Engineer: What surface of the target does this minibinder cover?

Analyst: Its two helices lie across a patch of strands and loops on a class I SAM-dependent methyltransferase from Bacteroidota, where hydrophobic side chains sit among acidic and other polar ones. Every effect described here rests on a model's rating of a predicted interface, so structures and outcomes are computed, not measured.

Engineer: The target sequence is: MNYSQVPKEFNPSLVAPNYLTRQGLLKAISKNVPSLKGRMMDFGCGAKPYQSLFSVEEYIGVDYAGEGHSHENENVDVFYNGKVIPFENEYFDAVFSTEVFEHIFNLNEILKEIYRVLKPGGRLLITCPFSICEHEIPNDFARYTSFAIKHILEENGFEVLLQDKIGCSITTVFQLWEMYIHQNIAPRLQKIPVIRSVFRIITYSILNSCALVLKSILPKGKELYLNNIVLAQKPLSQK

The 67-residue starting binder is: SLRGFFSRRERRRIARRLRRAWYRYQQRFLEYLEELEAQGASEEEIQAAIRDFAKAVKEFRRLRRQL

A model of the two together, with the target as the first chain:
Amino acid sequence: MNYSQVPKEFNPSLVAPNYLTRQGLLKAISKNVPSLKGRMMDFGCGAKPYQSLFSVEEYIGVDYAGEGHSHENENVDVFYNGKVIPFENEYFDAVFSTEVFEHIFNLNEILKEIYRVLKPGGRLLITCPFSICEHEIPNDFARYTSFAIKHILEENGFEVLLQDKIGCSITTVFQLWEMYIHQNIAPRLQKIPVIRSVFRIITYSILNSCALVLKSILPKGKELYLNNIVLAQKPLSQK
Amino acid sequence: SLRGFFSRRERRRIARRLRRAWYRYQQRFLEYLEELEAQGASEEEIQAAIRDFAKAVKEFRRLRRQL
Repeated sequence: MNYSQVPKEFNPSLVAPNYLTRQGLLKAISKNVPSLKGRMMDFGCGAKPYQSLFSVEEYIGVDYAGEGHSHENENVDVFYNGKVIPFENEYFDAVFSTEVFEHIFNLNEILKEIYRVLKPGGRLLITCPFSICEHEIPNDFARYTSFAIKHILEENGFEVLLQDKIGCSITTVFQLWEMYIHQNIAPRLQKIPVIRSVFRIITYSILNSCALVLKSILPKGKELYLNNIVLAQKPLSQK
Repeated sequence: SLRGFFSRRERRRIARRLRRAWYRYQQRFLEYLEELEAQGASEEEIQAAIRDFAKAVKEFRRLRRQL
């Protein structure tokens, strides 16, 4: 899979504080891309960071209308009002939604809309966090366990075809430690460009490298992880 | 195609104006849709409004591809 077209924020190097999460997401999404074909909605699309990974016939970015970020608006094809996805029944062959569900308070209502706009047999690929700091405050409402996200999808009529945990206990511990450093220590040190560059190289590259080395020689652990990835399907028909 | 008629600079300017007009049109449509929902409009009425909007989506995407 060629990642050169993925923005650097979503494909960062070892010097990035979010390397473990972003690389985990990128690899997991890339593995599941071949399962999505035809007309696809990118729900909560933002800047469409993963668009280059997909070889779908049509890529339609949909996002919530409300925050006036004109930069993000340039990449959005269609806005929705938080309640109704403005497409006909059974319009899409696939839906992709990465790191969006935690920002949706009325998730069951939105899942009913996603189900409505999917064709029978249409596929839904989602990711959502389990272990990360709050973000996009105050519109951050949930962290889903693997059990919760499976249950919510099935309760709304989806069949779960494949489900996995992104990351492991080792990489999660390192990622959380890096989030603390980045949010609480780094701002005091990054006022001067040279200091900022040296701090990033020394601190985050060492921590990320340690995480990768320890992951290879210690038991990984699966009781903690970074994100959920789920491939689900709208049933082919009601019997 | 507009590529053969306008310069690269002109096409970028037209694209920015098109994006702004598209954004405003969508905001008005979403307000209309919220009003329909608030009035208790039937599912058929909402679907009809969405079908009309879908035509605008197709036209916008066609014009954007020409730039």

What does I50R, in the binder's second helix, do?

Analyst: Predicted binding is stronger. I50 rests against target P86 and F87, whereas arginine lies along F87 and E88, despite the like charge of target R116 nearby. Elsewhere, binder F29 and L30 gain contact with target P86, and binder Q47 with E88, while L30 leaves target F79 and binder L33 leaves V84. The benefit may come partly from this wider shift. This mutant becomes the parent sequence.

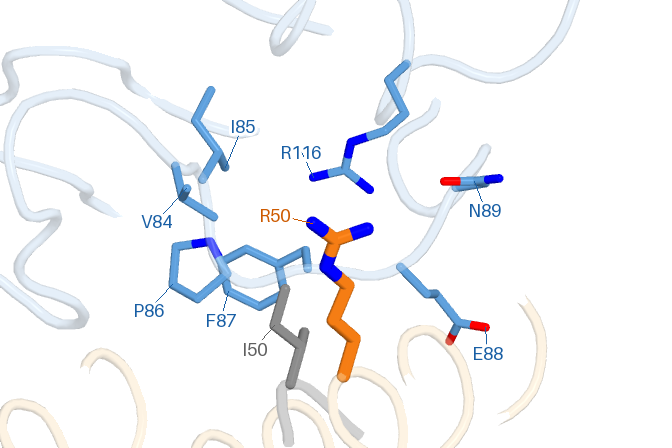
I50R near target P86, F87, E88 and R116, with the old side chain gray, the new one orange and target residues blue. Each close-up shows one of several predicted models, with close polar atoms joined by dashes; the text follows the consensus of the predictions, so the two can differ.

Engineer: And R50K at the same position?

Analyst: It scores above the arginine version, so K50 is carried forward. Lysine touches the same target residues, F87 and E88, and is also close to R116. The contacts don't explain the difference.

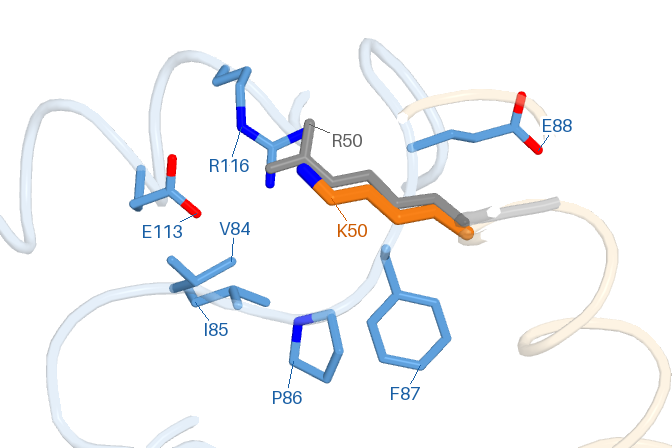
R50K beside target F87, E88, E113 and R116.

Engineer: What about E43L, earlier in that helix?

Analyst: That mutant is predicted to bind worse. The glutamate only grazes target N89, and leucine finds no lasting partner. A polar side chain may suit this rim of the interface better, though so faint a contact is thin evidence.

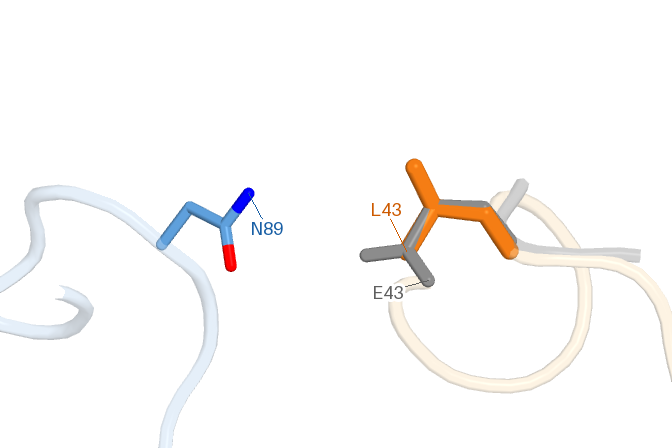
E43L with target N89.

Engineer: How does F29M, in the first helix, fare?

Analyst: The modelled interaction gets much weaker. F29 sits against target P86, and methionine fails to hold any steady contact. Aromatic rings stack well on proline, and a flexible chain probably cannot replace that flat face.

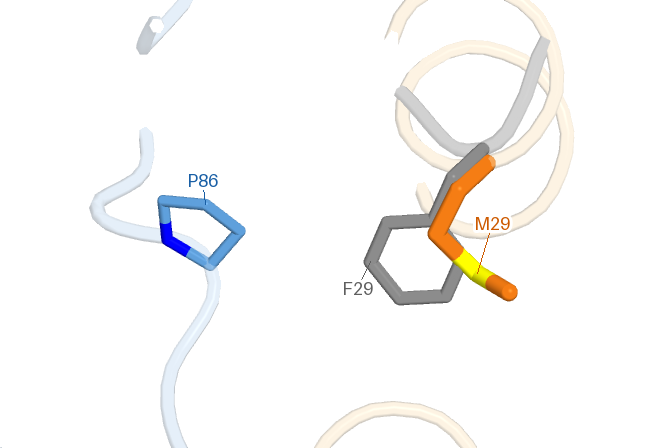
F29M with target P86.

Engineer: What happens with Q26F, about a turn away?

Analyst: It scores far below the parent sequence. Q26 leans on target V78 and hydrogen bonds to the backbone of F79. With phenylalanine, the binder cannot be placed reliably, so there are no new contacts to read. The ring cannot make that hydrogen bond, and its bulk may also be hard to accommodate.

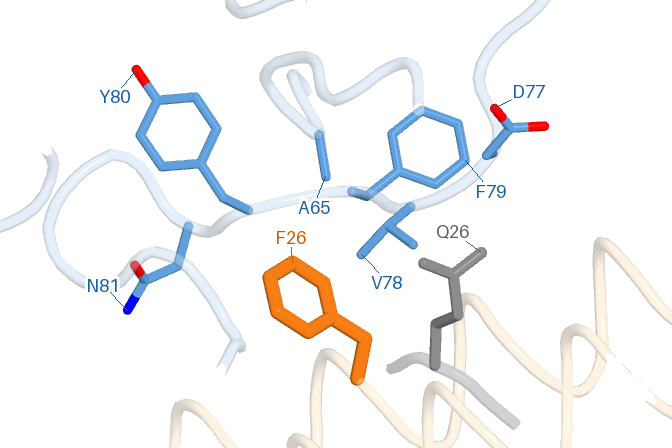
Q26F among target D77, V78, F79 and Y80.

Engineer: And Q47Y, on the second helix?

Analyst: Predicted binding is much weaker. Q47 fits against target E88 and N89 and hydrogen bonds to both the backbone and side chain of N89. Tyrosine keeps only the E88 contact, and the salt bridge from binder R51 to E88 disappears too. An amide, able to donate and accept hydrogen bonds at separate atoms, seems well matched to this loop.

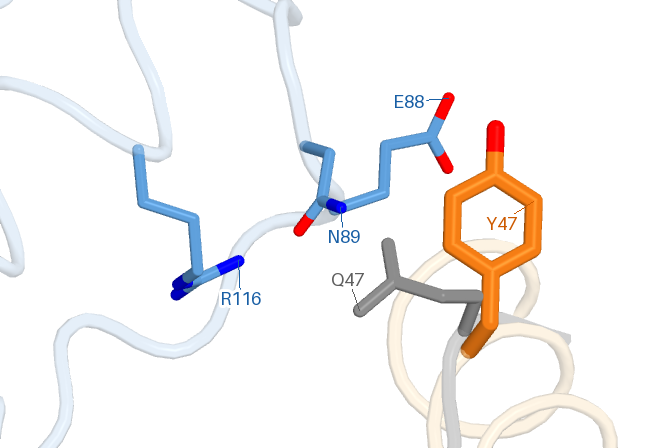
Q47Y near target E88, N89 and R116.

Engineer: What does the charge reversal R51E do?

Analyst: This mutant is predicted to bind far worse. Both side chains touch target E88, but only arginine forms a salt bridge with it. Replacing an attractive pair with two neighboring acids is the likely cost.

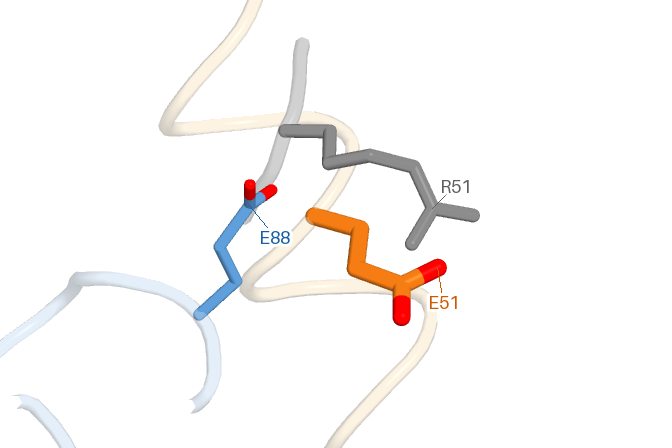
R51E with target E88.

Engineer: Back on the first helix, how does Q26N compare?

Analyst: The modelled interaction gets stronger. Asparagine, one carbon shorter, keeps the hydrogen bond to the target's F79 backbone and settles against F79 instead of V78. Binder L30 also picks up target N81. The shorter amide may let the helix sit more snugly while preserving the bond. The parent sequence now carries N26 and K50.

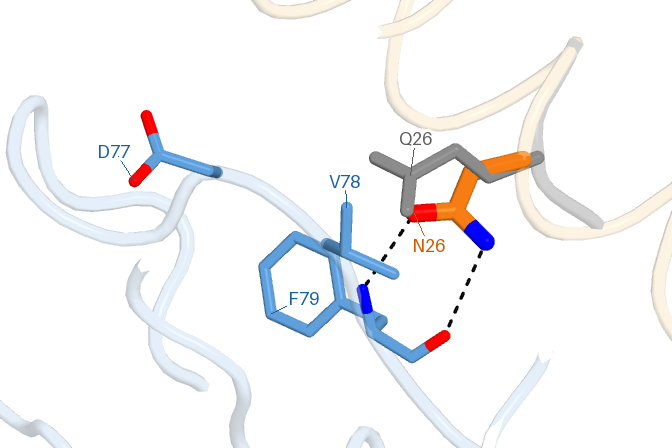
Q26N beside target D77, V78 and F79.

Engineer: What about F53D, in the second helix?

Analyst: It scores far below the parent sequence. F53 covers target V78 and P86, and the aspartate mutant has no dependable predicted placement. A small charged group presumably leaves that hydrophobic patch uncovered and is costly to bury there.

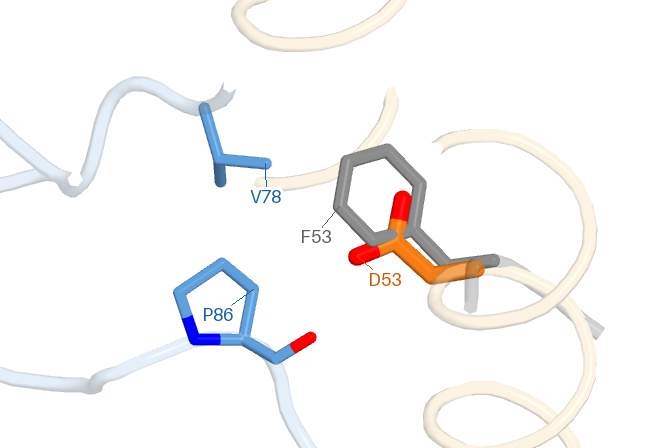
F53D laid onto the parent sequence's pose, with target V78 and P86.

Engineer: How does K50T turn out?

Analyst: Predicted binding is weaker. Threonine still touches target F87 and E88, the like-charge pairing with R116 is gone, and binder E43 gains a hydrogen bond to target N89. However, binder A54 and V57 both come away from target F87, which may outweigh those gains.

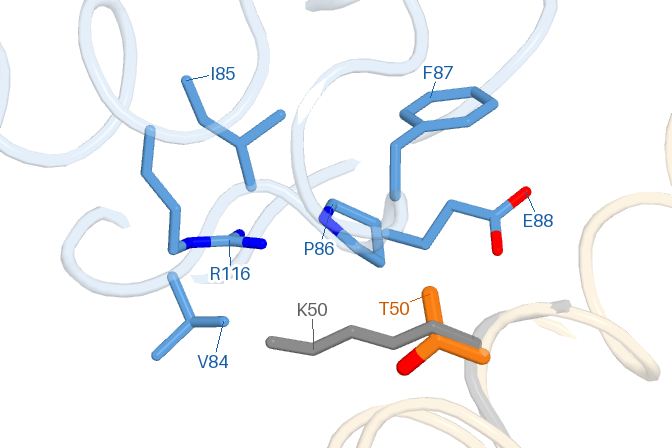
K50T near target F87, E88 and R116.

Engineer: And the substitution F53L?

Analyst: That one is predicted to bind worse. Leucine keeps target P86 but loses V78, while binder F29 slips off P86 and binder V57 off target F87. Being hydrophobic is apparently not enough at position 53. The ring's size and shape seem to span the patch and support the packing around it.

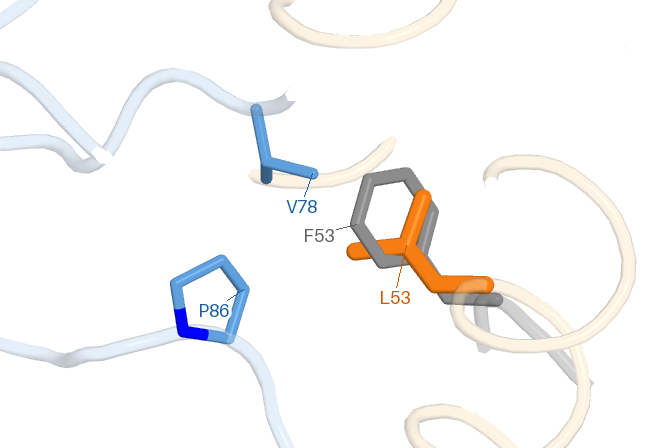
F53L with target V78 and P86.

Engineer: What does K50W give?

Analyst: The modelled interaction gets weaker. Tryptophan adds target V84, P86 and R116 to the packing that lysine has with F87 and E88. Yet binder L33, Q47 and A54 lose their packing against P86, E88 and F87, respectively. The bulky ring may gain its contacts at its neighbors' expense.

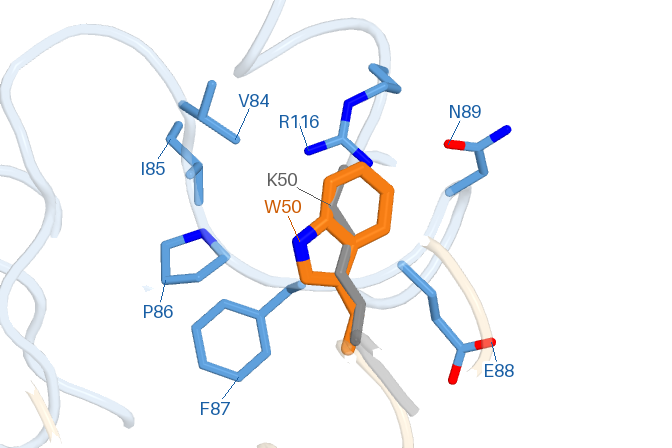
K50W among target V84, P86, F87, E88 and R116.

Engineer: And K50M?

Analyst: It scores about level with the parent sequence, which keeps K50. Methionine retains target F87 and E88 and also rests against P86 and R116, without the charge repulsion. This suggests that a positive charge is not essential here, and that lysine contributes largely through its hydrocarbon stem.

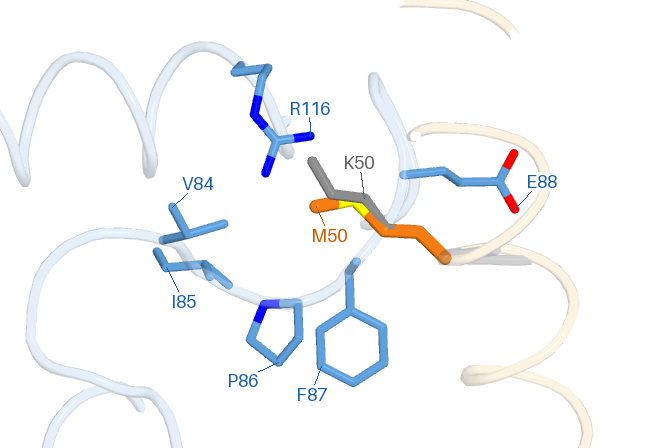
K50M beside target P86, F87, E88 and R116.

Engineer: How about K50Y?

Analyst: Predicted binding is essentially unchanged, and lysine stays. Tyrosine reaches target V84 and P86 as well as F87 and E88. Meanwhile binder L33 loses P86, binder A54 loses F87, and binder E34 loses its hydrogen bond to target N81. The gains and losses plausibly cancel.

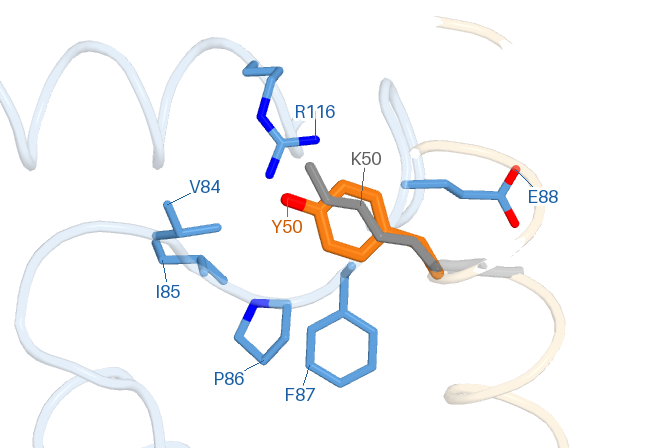
K50Y near target V84, P86, F87 and E88.

Engineer: What does A54I do, one turn along the helix?

Analyst: It is predicted to bind about as well as the parent sequence, and is not carried forward. Alanine already meets target F87 and Y91. Isoleucine keeps both and adds E88, but binder V57 loses F87 and binder R19 loses target E74. There seems to be room for the larger side chain, with no net benefit.

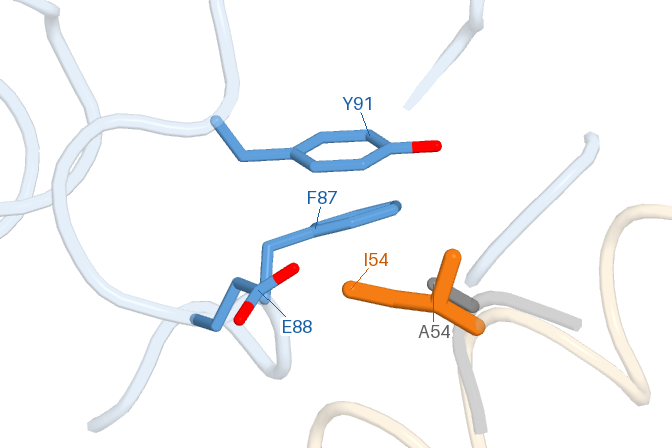
A54I with target F87, E88 and Y91.

Engineer: And E34S, on the first helix?

Analyst: The modelled interaction stays about the same, so E34 remains. The glutamate hydrogen bonds to target N81, which serine only brushes. That bond appears to be worth little, perhaps because water can take its place.

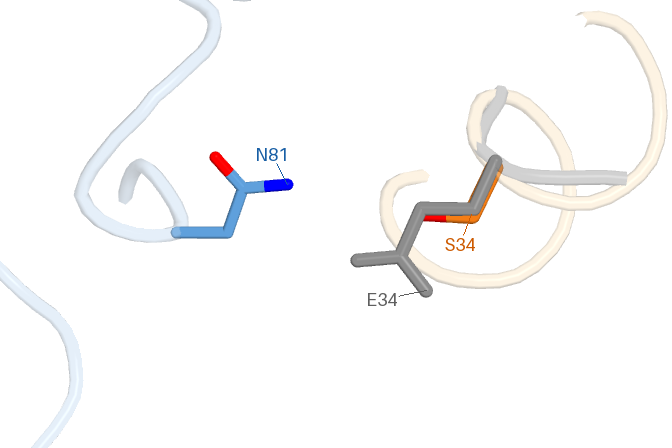
E34S with target N81.

Engineer: Which design comes out best overall?

Analyst: The one carrying Q26N and I50K, which scores far above the starting binder and has a confidently predicted interface. Its sequence is: SLRGFFSRRERRRIARRLRRAWYRYNQRFLEYLEELEAQGASEEEIQAAKRDFAKAVKEFRRLRRQL

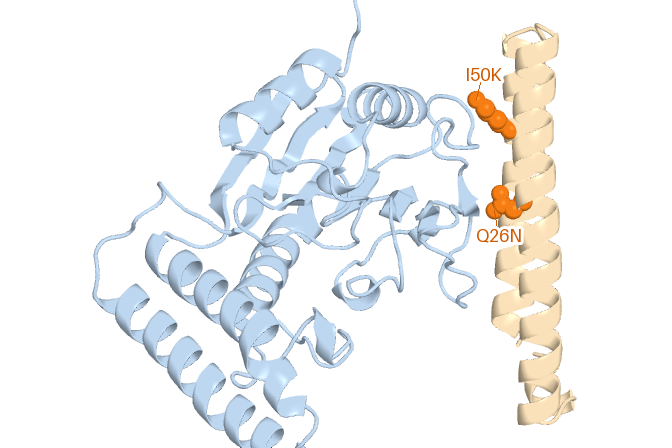
The whole final complex, with the target pale blue, the binder pale orange, and the Q26N and I50K side chains as orange spheres.

Engineer: So what does this target want from a binder?

Analyst: The predictions favor a hydrophobic center over target V78, P86 and F87, with phenylalanine at binder positions 29 and 53. Binder L30, L33, A54 and V57 fill in around them. On either side, they favor specific polar partners: an amide at 26 for the target's F79 backbone, preferably asparagine, glutamine at 47 for target N89, and arginine at 51 for target E88. Binder R61 and R64 also form salt bridges with target D77, though no mutant tests them.

At position 50, lysine, methionine and tyrosine do about equally well, ahead of isoleucine, arginine, threonine and tryptophan. Position 54 tolerates isoleucine, and 34 tolerates serine.

The predictions argue most strongly against aromatic rings in place of the amides at 26 and 47, acids at 51 or 53, and methionine at 29. Leucine at 43 or 53 is also unfavorable. Extra contacts from a bulkier side chain bring no predicted gain in binding here when neighboring residues lose theirs.